The target is protein transport protein Sec24B.

Target sequence: MNFEVRPPQPSCYLFALDVSRAAVESGYLRVFCDTLLDELDRLPGDSRTQIGFITFDDSVHFYDLSEGLTQPRMMVVGDVDDVFPPSPDGLLVNLNESRDLVQDLLTQLPEWFAGNHNTRSCLGAALQAAYKLVVGVKEE

Starting binder sequence: MNIPIPILEIVESLEQAERNAEKAKKDFKKLPEENGDDDFDLESSIVETKNGFLIQIMLISKDDDPDAKPLDVASFLR

Predicted complex (target, then binder):
Amino acid sequence: MNFEVRPPQPSCYLFALDVSRAAVESGYLRVFCDTLLDELDRLPGDSRTQIGFITFDDSVHFYDLSEGLTQPRMMVVGDVDDVFPPSPDGLLVNLNESRDLVQDLLTQLPEWFAGNHNTRSCLGAALQAAYKLVVGVKEE
Amino acid sequence: MNIPIPILEIVESLEQAERNAEKAKKDFKKLPEENGDDDFDLESSIVETKNGFLIQIMLISKDDDPDAKPLDVASFLR
């Protein structure tokens, strides 16, 4: 028998969130962030659970949540026709190890994009970004 | 990975939501063909909210637990 069995991957919670003007004005971002903050300790998973965030309007934004940073760091990818994760590390992080940074990000996102004037939302690029980030995790 | 990944967008009209979802799914299918071994599926839904139409695209790995349920993000927005 030549079948190779790969071990299960850890749970990975990746969210890609529209932050265009219409989305921000809808109020959904604040509700999502507040609700996820409240649910963070109850997410299904174990000690290996990973989490990450992407936001998008006319560009795609990745968030570096590396343990050791004092606050989350946004990394902007403006070339939406060929999106790649801008860093090999820190974009998907262990939830338990980076919990404070995750909480800080969820607290700050609605305020960071309040008043955003960008009207476009590049859904296809965000999907590609999420795919490429996840494919990298599966290979590790 | 055992949890579908939500990509969320809000637009003002159902017609635009349908176009955006269809385009994203079509473009994603090109990615698997170019890579040659992609095991991901997409599912999409459009939900009317008080502020617009929520597009929810779920990126699903075929290697994940088939019984895994996505986080119910639409319930967050009630």

All structures are computed rather than measured, and each change in binding reflects how a structure prediction model scores that variant's interface.

The first design, I3E, scores level with the starting binder, which serves as the template. Ile3, in the binder's first strand, packs against Ser11 and Tyr13 of the target. Glutamate keeps the Tyr13 contact but loses Ser11, suggesting that this position does not need a hydrophobic side chain. The template is unchanged.

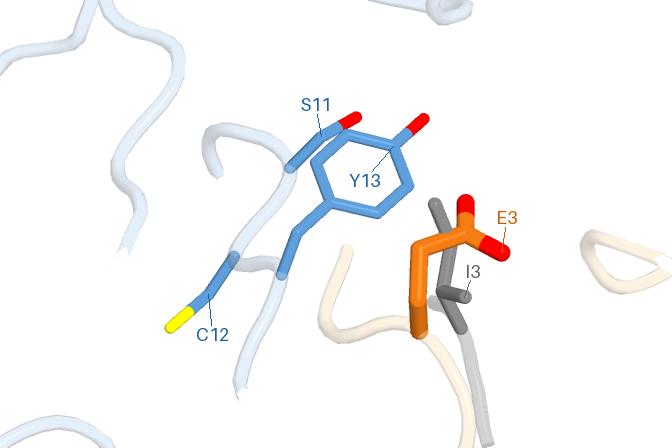
I3E beside target Ser11, Cys12 and Tyr13, with the old side chain in gray, the new one in orange and the target's residues in blue. Dashes in these pictures mark polar contacts in a single prediction; some don't hold up in repeat predictions, and the text doesn't count them.

K69E leaves predicted affinity essentially unchanged. The position lies in a binder loop, where neither lysine nor glutamate makes a steady contact with the target, which probably explains why reversing the charge matters so little. Lys69 is retained.

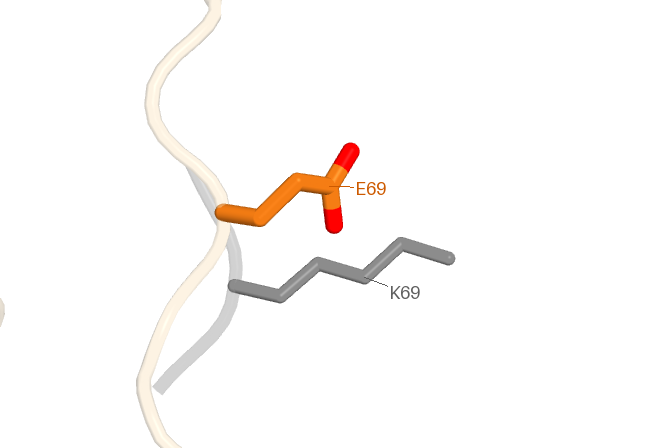
K69E, with no target residue close enough to be drawn.

With L77K, predicted affinity decreases sharply. Leu77, in the binder's second helix, packs against target Tyr28 and Val31, whereas lysine finds no steady partner. A charged amine is costly to bury, so lysine is likely a poor match for this nonpolar helical surface. A new contact elsewhere, between binder Asp39 and target Lys138, does not compensate, and the change is dropped.

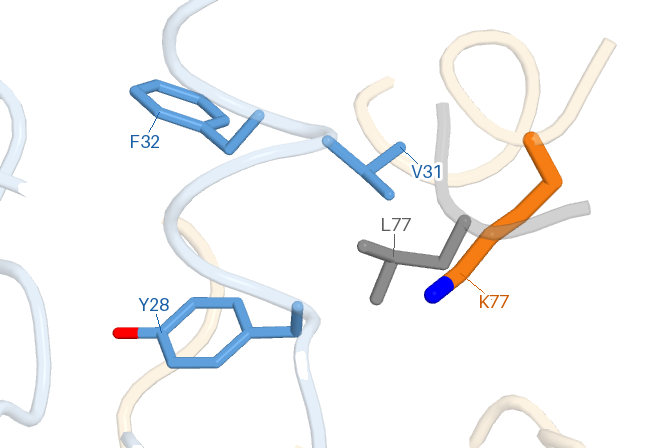
L77K near target Tyr28, Val31 and Phe32.

The F28L design scores below the template. Binder Phe28, in the first helix, rests against target Leu127 and Tyr131, and leucine still reaches both. The losses appear elsewhere: binder Glu9, Ile10 and Leu42 no longer pack on target Ser121, Ala23 and Leu127, respectively. The larger aromatic ring may fill this space better and help seat the surrounding residues. Phe28 stays.

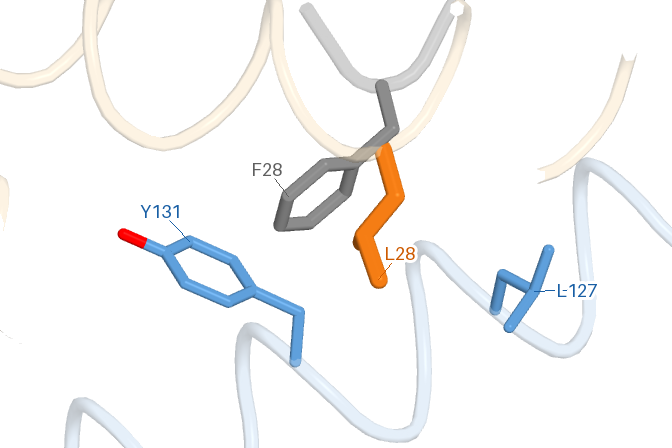
F28L against target Leu127 and Tyr131.

I5V makes no clear difference to predicted affinity. Ile5, in the binder's first strand, contacts target Leu14 and Val134, and the shorter valine keeps only Leu14. Binder Met1 gains packing on target Pro10, and binder Asn2 forms backbone hydrogen bonds with Pro10 and Cys12. Meanwhile, binder Ile3 and Glu9 lose packing on target Tyr13 and Ser121, respectively. These gains and losses may cancel, and the template keeps Ile5.

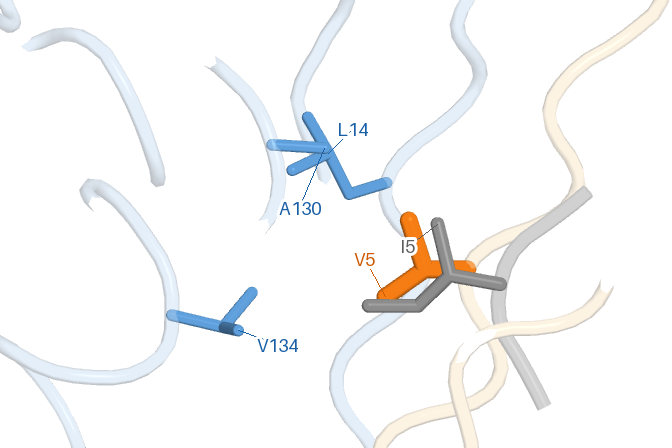
I5V with target Leu14, Ala130 and Val134.

Predicted affinity decreases with F28Q. Of the phenylalanine's partners on the target, glutamine keeps Leu127 but loses Tyr131. Packing also disappears between binder Glu9 and target Ser121, and between binder Ile55 and target Leu123. Since both nonpolar leucine and polar glutamine fall short here, the ring's size and shape probably matter in addition to its hydrophobicity. The change is not carried forward.

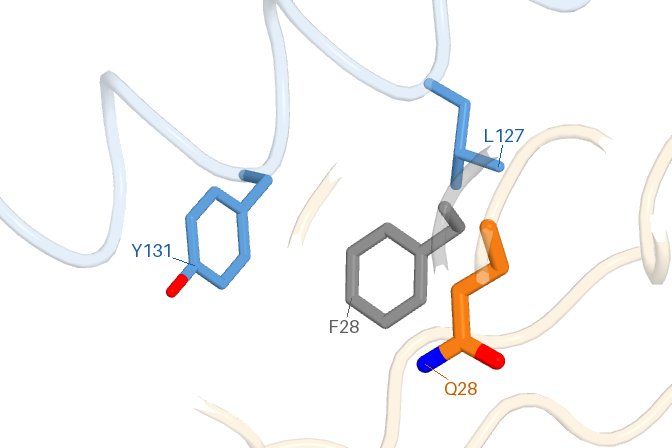
F28Q against target Leu127 and Tyr131.

The L59M design scores about the same as the template. Leu59, in the binder's third strand, packs on target Ala130 and Tyr131, and methionine preserves both contacts, although binder Ile55 loses touch with target Leu123. A flexible nonpolar side chain of similar volume appears to serve equally well. Leu59 remains.

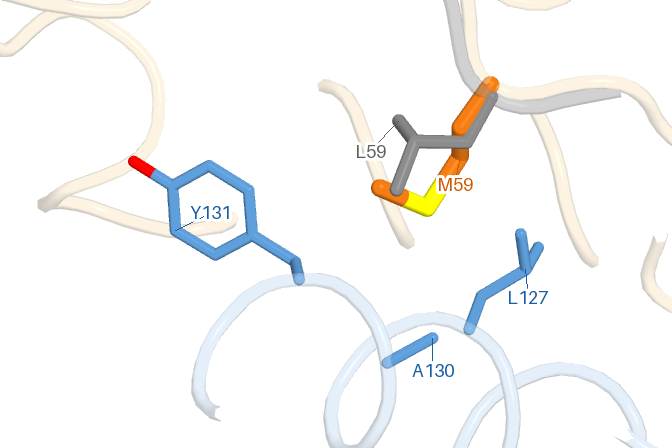
L59M with target Leu127, Ala130 and Tyr131.

S61N has no appreciable effect on predicted affinity. Ser61, further along the binder's third strand, only grazes target Lys138, as does asparagine. Exchanging one small polar residue for another at the rim of the interface seems to offer nothing new, and the template stands.

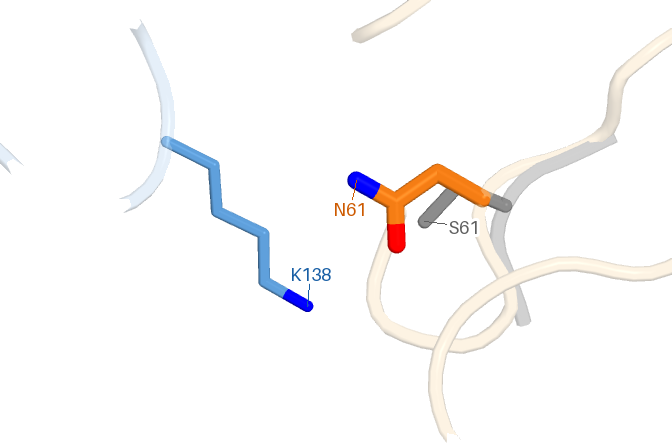
S61N near target Lys138.

For I10A, predicted affinity decreases. Ile10, in the binder's first strand, makes a backbone hydrogen bond to target Asp18 and packs on target Ala23 and Tyr28. Alanine keeps these contacts, though with much less nonpolar surface. Binder Leu8 and Leu54 now touch target Tyr28, while binder Ile55 and Ile57 lose target Leu123 and Leu127, respectively. The small side chain may leave a gap that shifts the surrounding packing, and the change is set aside.

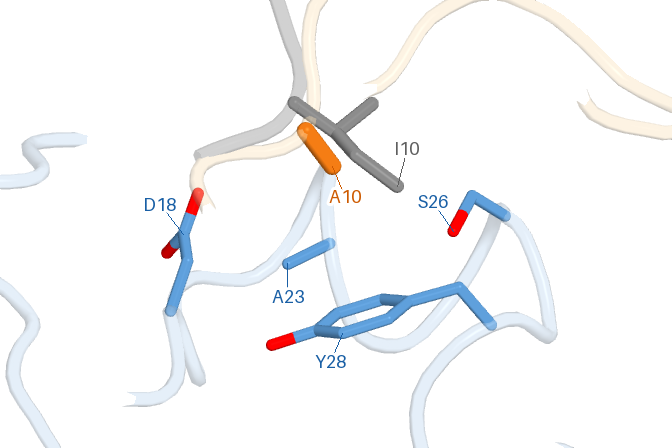
I10A among target Asp18, Ala23, Ser26 and Tyr28.

L31Y scores on a par with the template. Leu31, in the binder's first helix, packs against target Gln128, whereas tyrosine has no steady contact with the target. That contact therefore seems to contribute little. The template retains leucine.

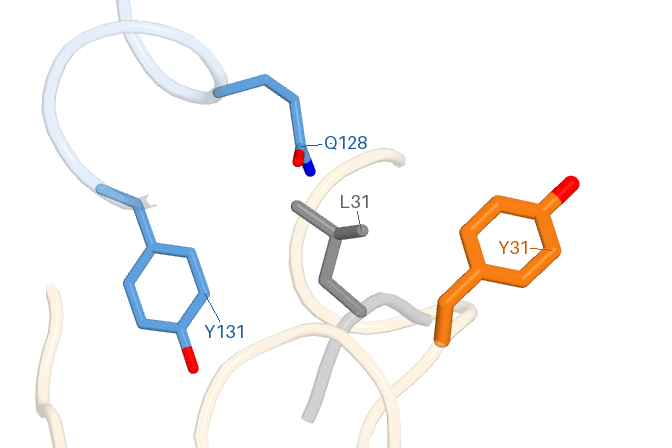
L31Y near target Gln128 and Tyr131.

With F76W, predicted affinity increases. Phe76, in the binder's second helix, packs on target Phe32, Thr35 and Leu36, and tryptophan engages the same residues. No new partner accounts for the gain, but the broader indole ring may cover this largely nonpolar face of the target helix more completely. F76W becomes the template.

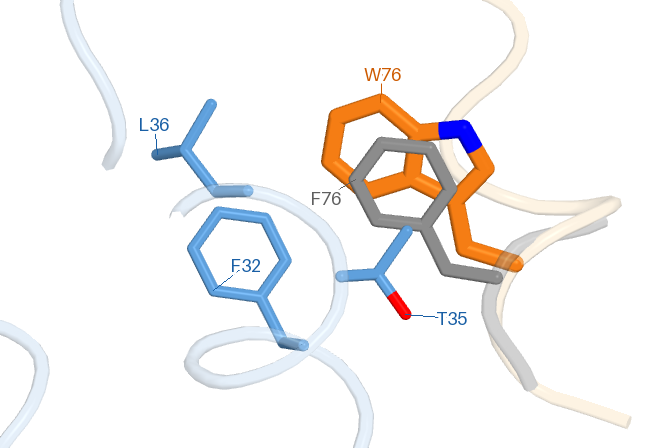
F76W against target Phe32, Thr35 and Leu36.

On this new template, I10V leaves predicted affinity about where it was. Valine preserves the backbone hydrogen bond to target Asp18 and the packing on target Ala23 and Tyr28. Unlike alanine, it shares isoleucine's branched shape, which suits a strand and probably supplies enough bulk for the site. With no gain, Ile10 is kept.

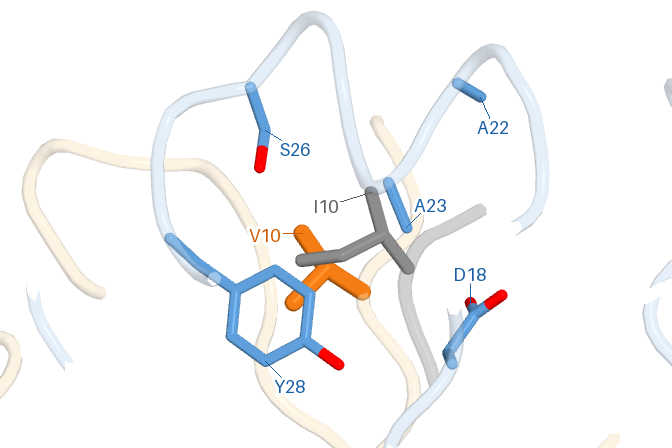
I10V among target Asp18, Ala22, Ala23, Ser26 and Tyr28.

The P4Q design scores above the template. Pro4, in the binder's first strand, has no steady target contact, whereas glutamine forms backbone hydrogen bonds with target Cys12 and Leu14 and packs on target Tyr13. Proline lacks a backbone NH, so replacing it plausibly lets the binder strand pair further along the target strand.

Binder Met1 also gains packing on target Pro10, and binder Asn2 gains backbone hydrogen bonds with Pro10 and Cys12, while binder Ile3 and Phe40 lose target Tyr13 and Val135, respectively. The same Met1 and Asn2 contacts appear in I5V without a net benefit, which points to residue 4 itself as the likelier source of the gain. The template now carries P4Q/F76W.

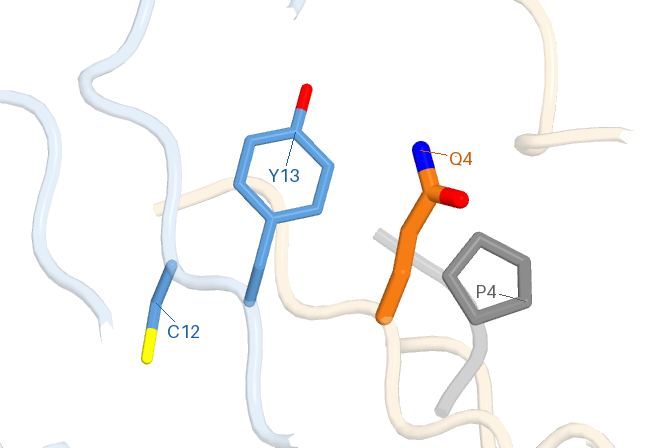
P4Q beside target Cys12 and Tyr13.

L59F scores below this template. Binder Leu59 now packs on target Leu127, and phenylalanine keeps that contact while adding target Tyr131. However, binder Leu31 loses its own contact with Tyr131. The rigid ring may crowd a space that accommodated flexible methionine in the earlier template, so an added contact need not mean a better fit. The change is not adopted.

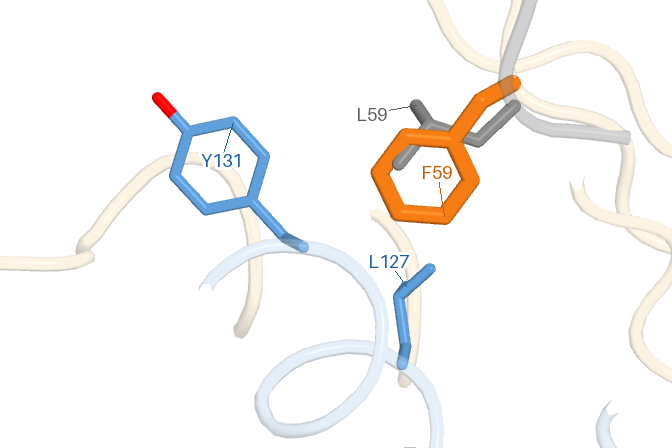
L59F against target Leu127 and Tyr131.

L71S decreases predicted affinity. Leu71, in the loop before the binder's second helix, packs on target Tyr13, Phe15 and Leu43, while serine only brushes Tyr13. The small polar side chain probably leaves this hydrophobic patch uncovered, and a new contact between binder Trp76 and target Glu39 does not make up for it. Leu71 stays in the template.

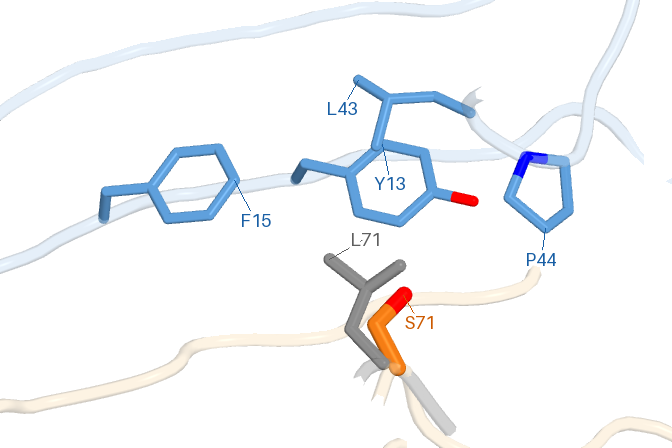
L71S near target Tyr13, Phe15, Leu43 and Pro44.

The L71W design scores below the template. Tryptophan keeps the leucine's contacts with target Phe15 and Leu43 and reaches target Leu36, but loses Tyr13. Together with the serine result, this suggests a site that needs a nonpolar group of moderate size, with the indole too bulky to sit as leucine does. The template is unchanged.

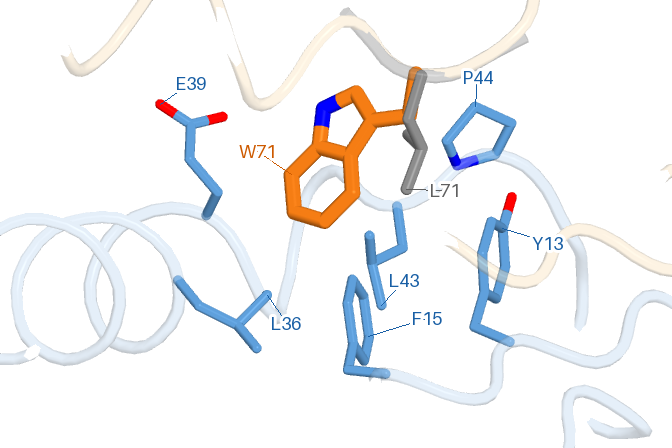
L71W among target Tyr13, Phe15, Leu36, Glu39, Leu43 and Pro44.

The best design overall is P4Q/F76W, which has a confidently modelled interface and scores far above the starting binder.

Final binder sequence: MNIQIPILEIVESLEQAERNAEKAKKDFKKLPEENGDDDFDLESSIVETKNGFLIQIMLISKDDDPDAKPLDVASWLR

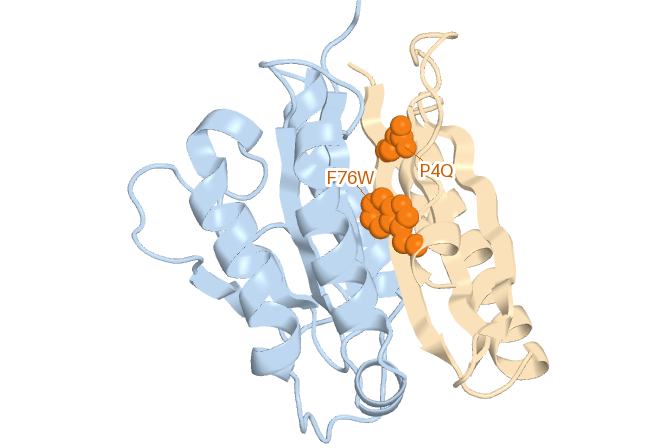
The final complex, with the target in pale blue, the binder in pale orange and the side chains changed by P4Q/F76W as orange spheres.

The predictions favor a binder whose first strand pairs with the target backbone at Pro10, Cys12, Leu14, Ala16 and Asp18. Binder position 4 does better with glutamine than proline, probably because it can donate a backbone hydrogen bond. Position 10 favors a branched hydrophobic residue, isoleucine or valine, against target Ala23 and Tyr28.

Nonpolar packing flanks this strand on both sides. On one side, the predictions favor tryptophan at binder position 76 over target Phe32, Thr35 and Leu36, leucine at 77 over target Tyr28 and Val31, and leucine at 71 over target Tyr13, Phe15 and Leu43. On the other, the target helix bearing Leu127 and Tyr131 is best met by phenylalanine at binder position 28 and leucine or methionine at 59. Binder positions 3, 5, 31, 61 and 69 tolerate the substitutions tried without benefiting from them.

The changes to avoid are those that put a charged or polar residue on these hydrophobic patches, above all lysine at binder position 77, those that remove too much bulk at 10, 28 or 71, and those that place a large ring at 59 or 71.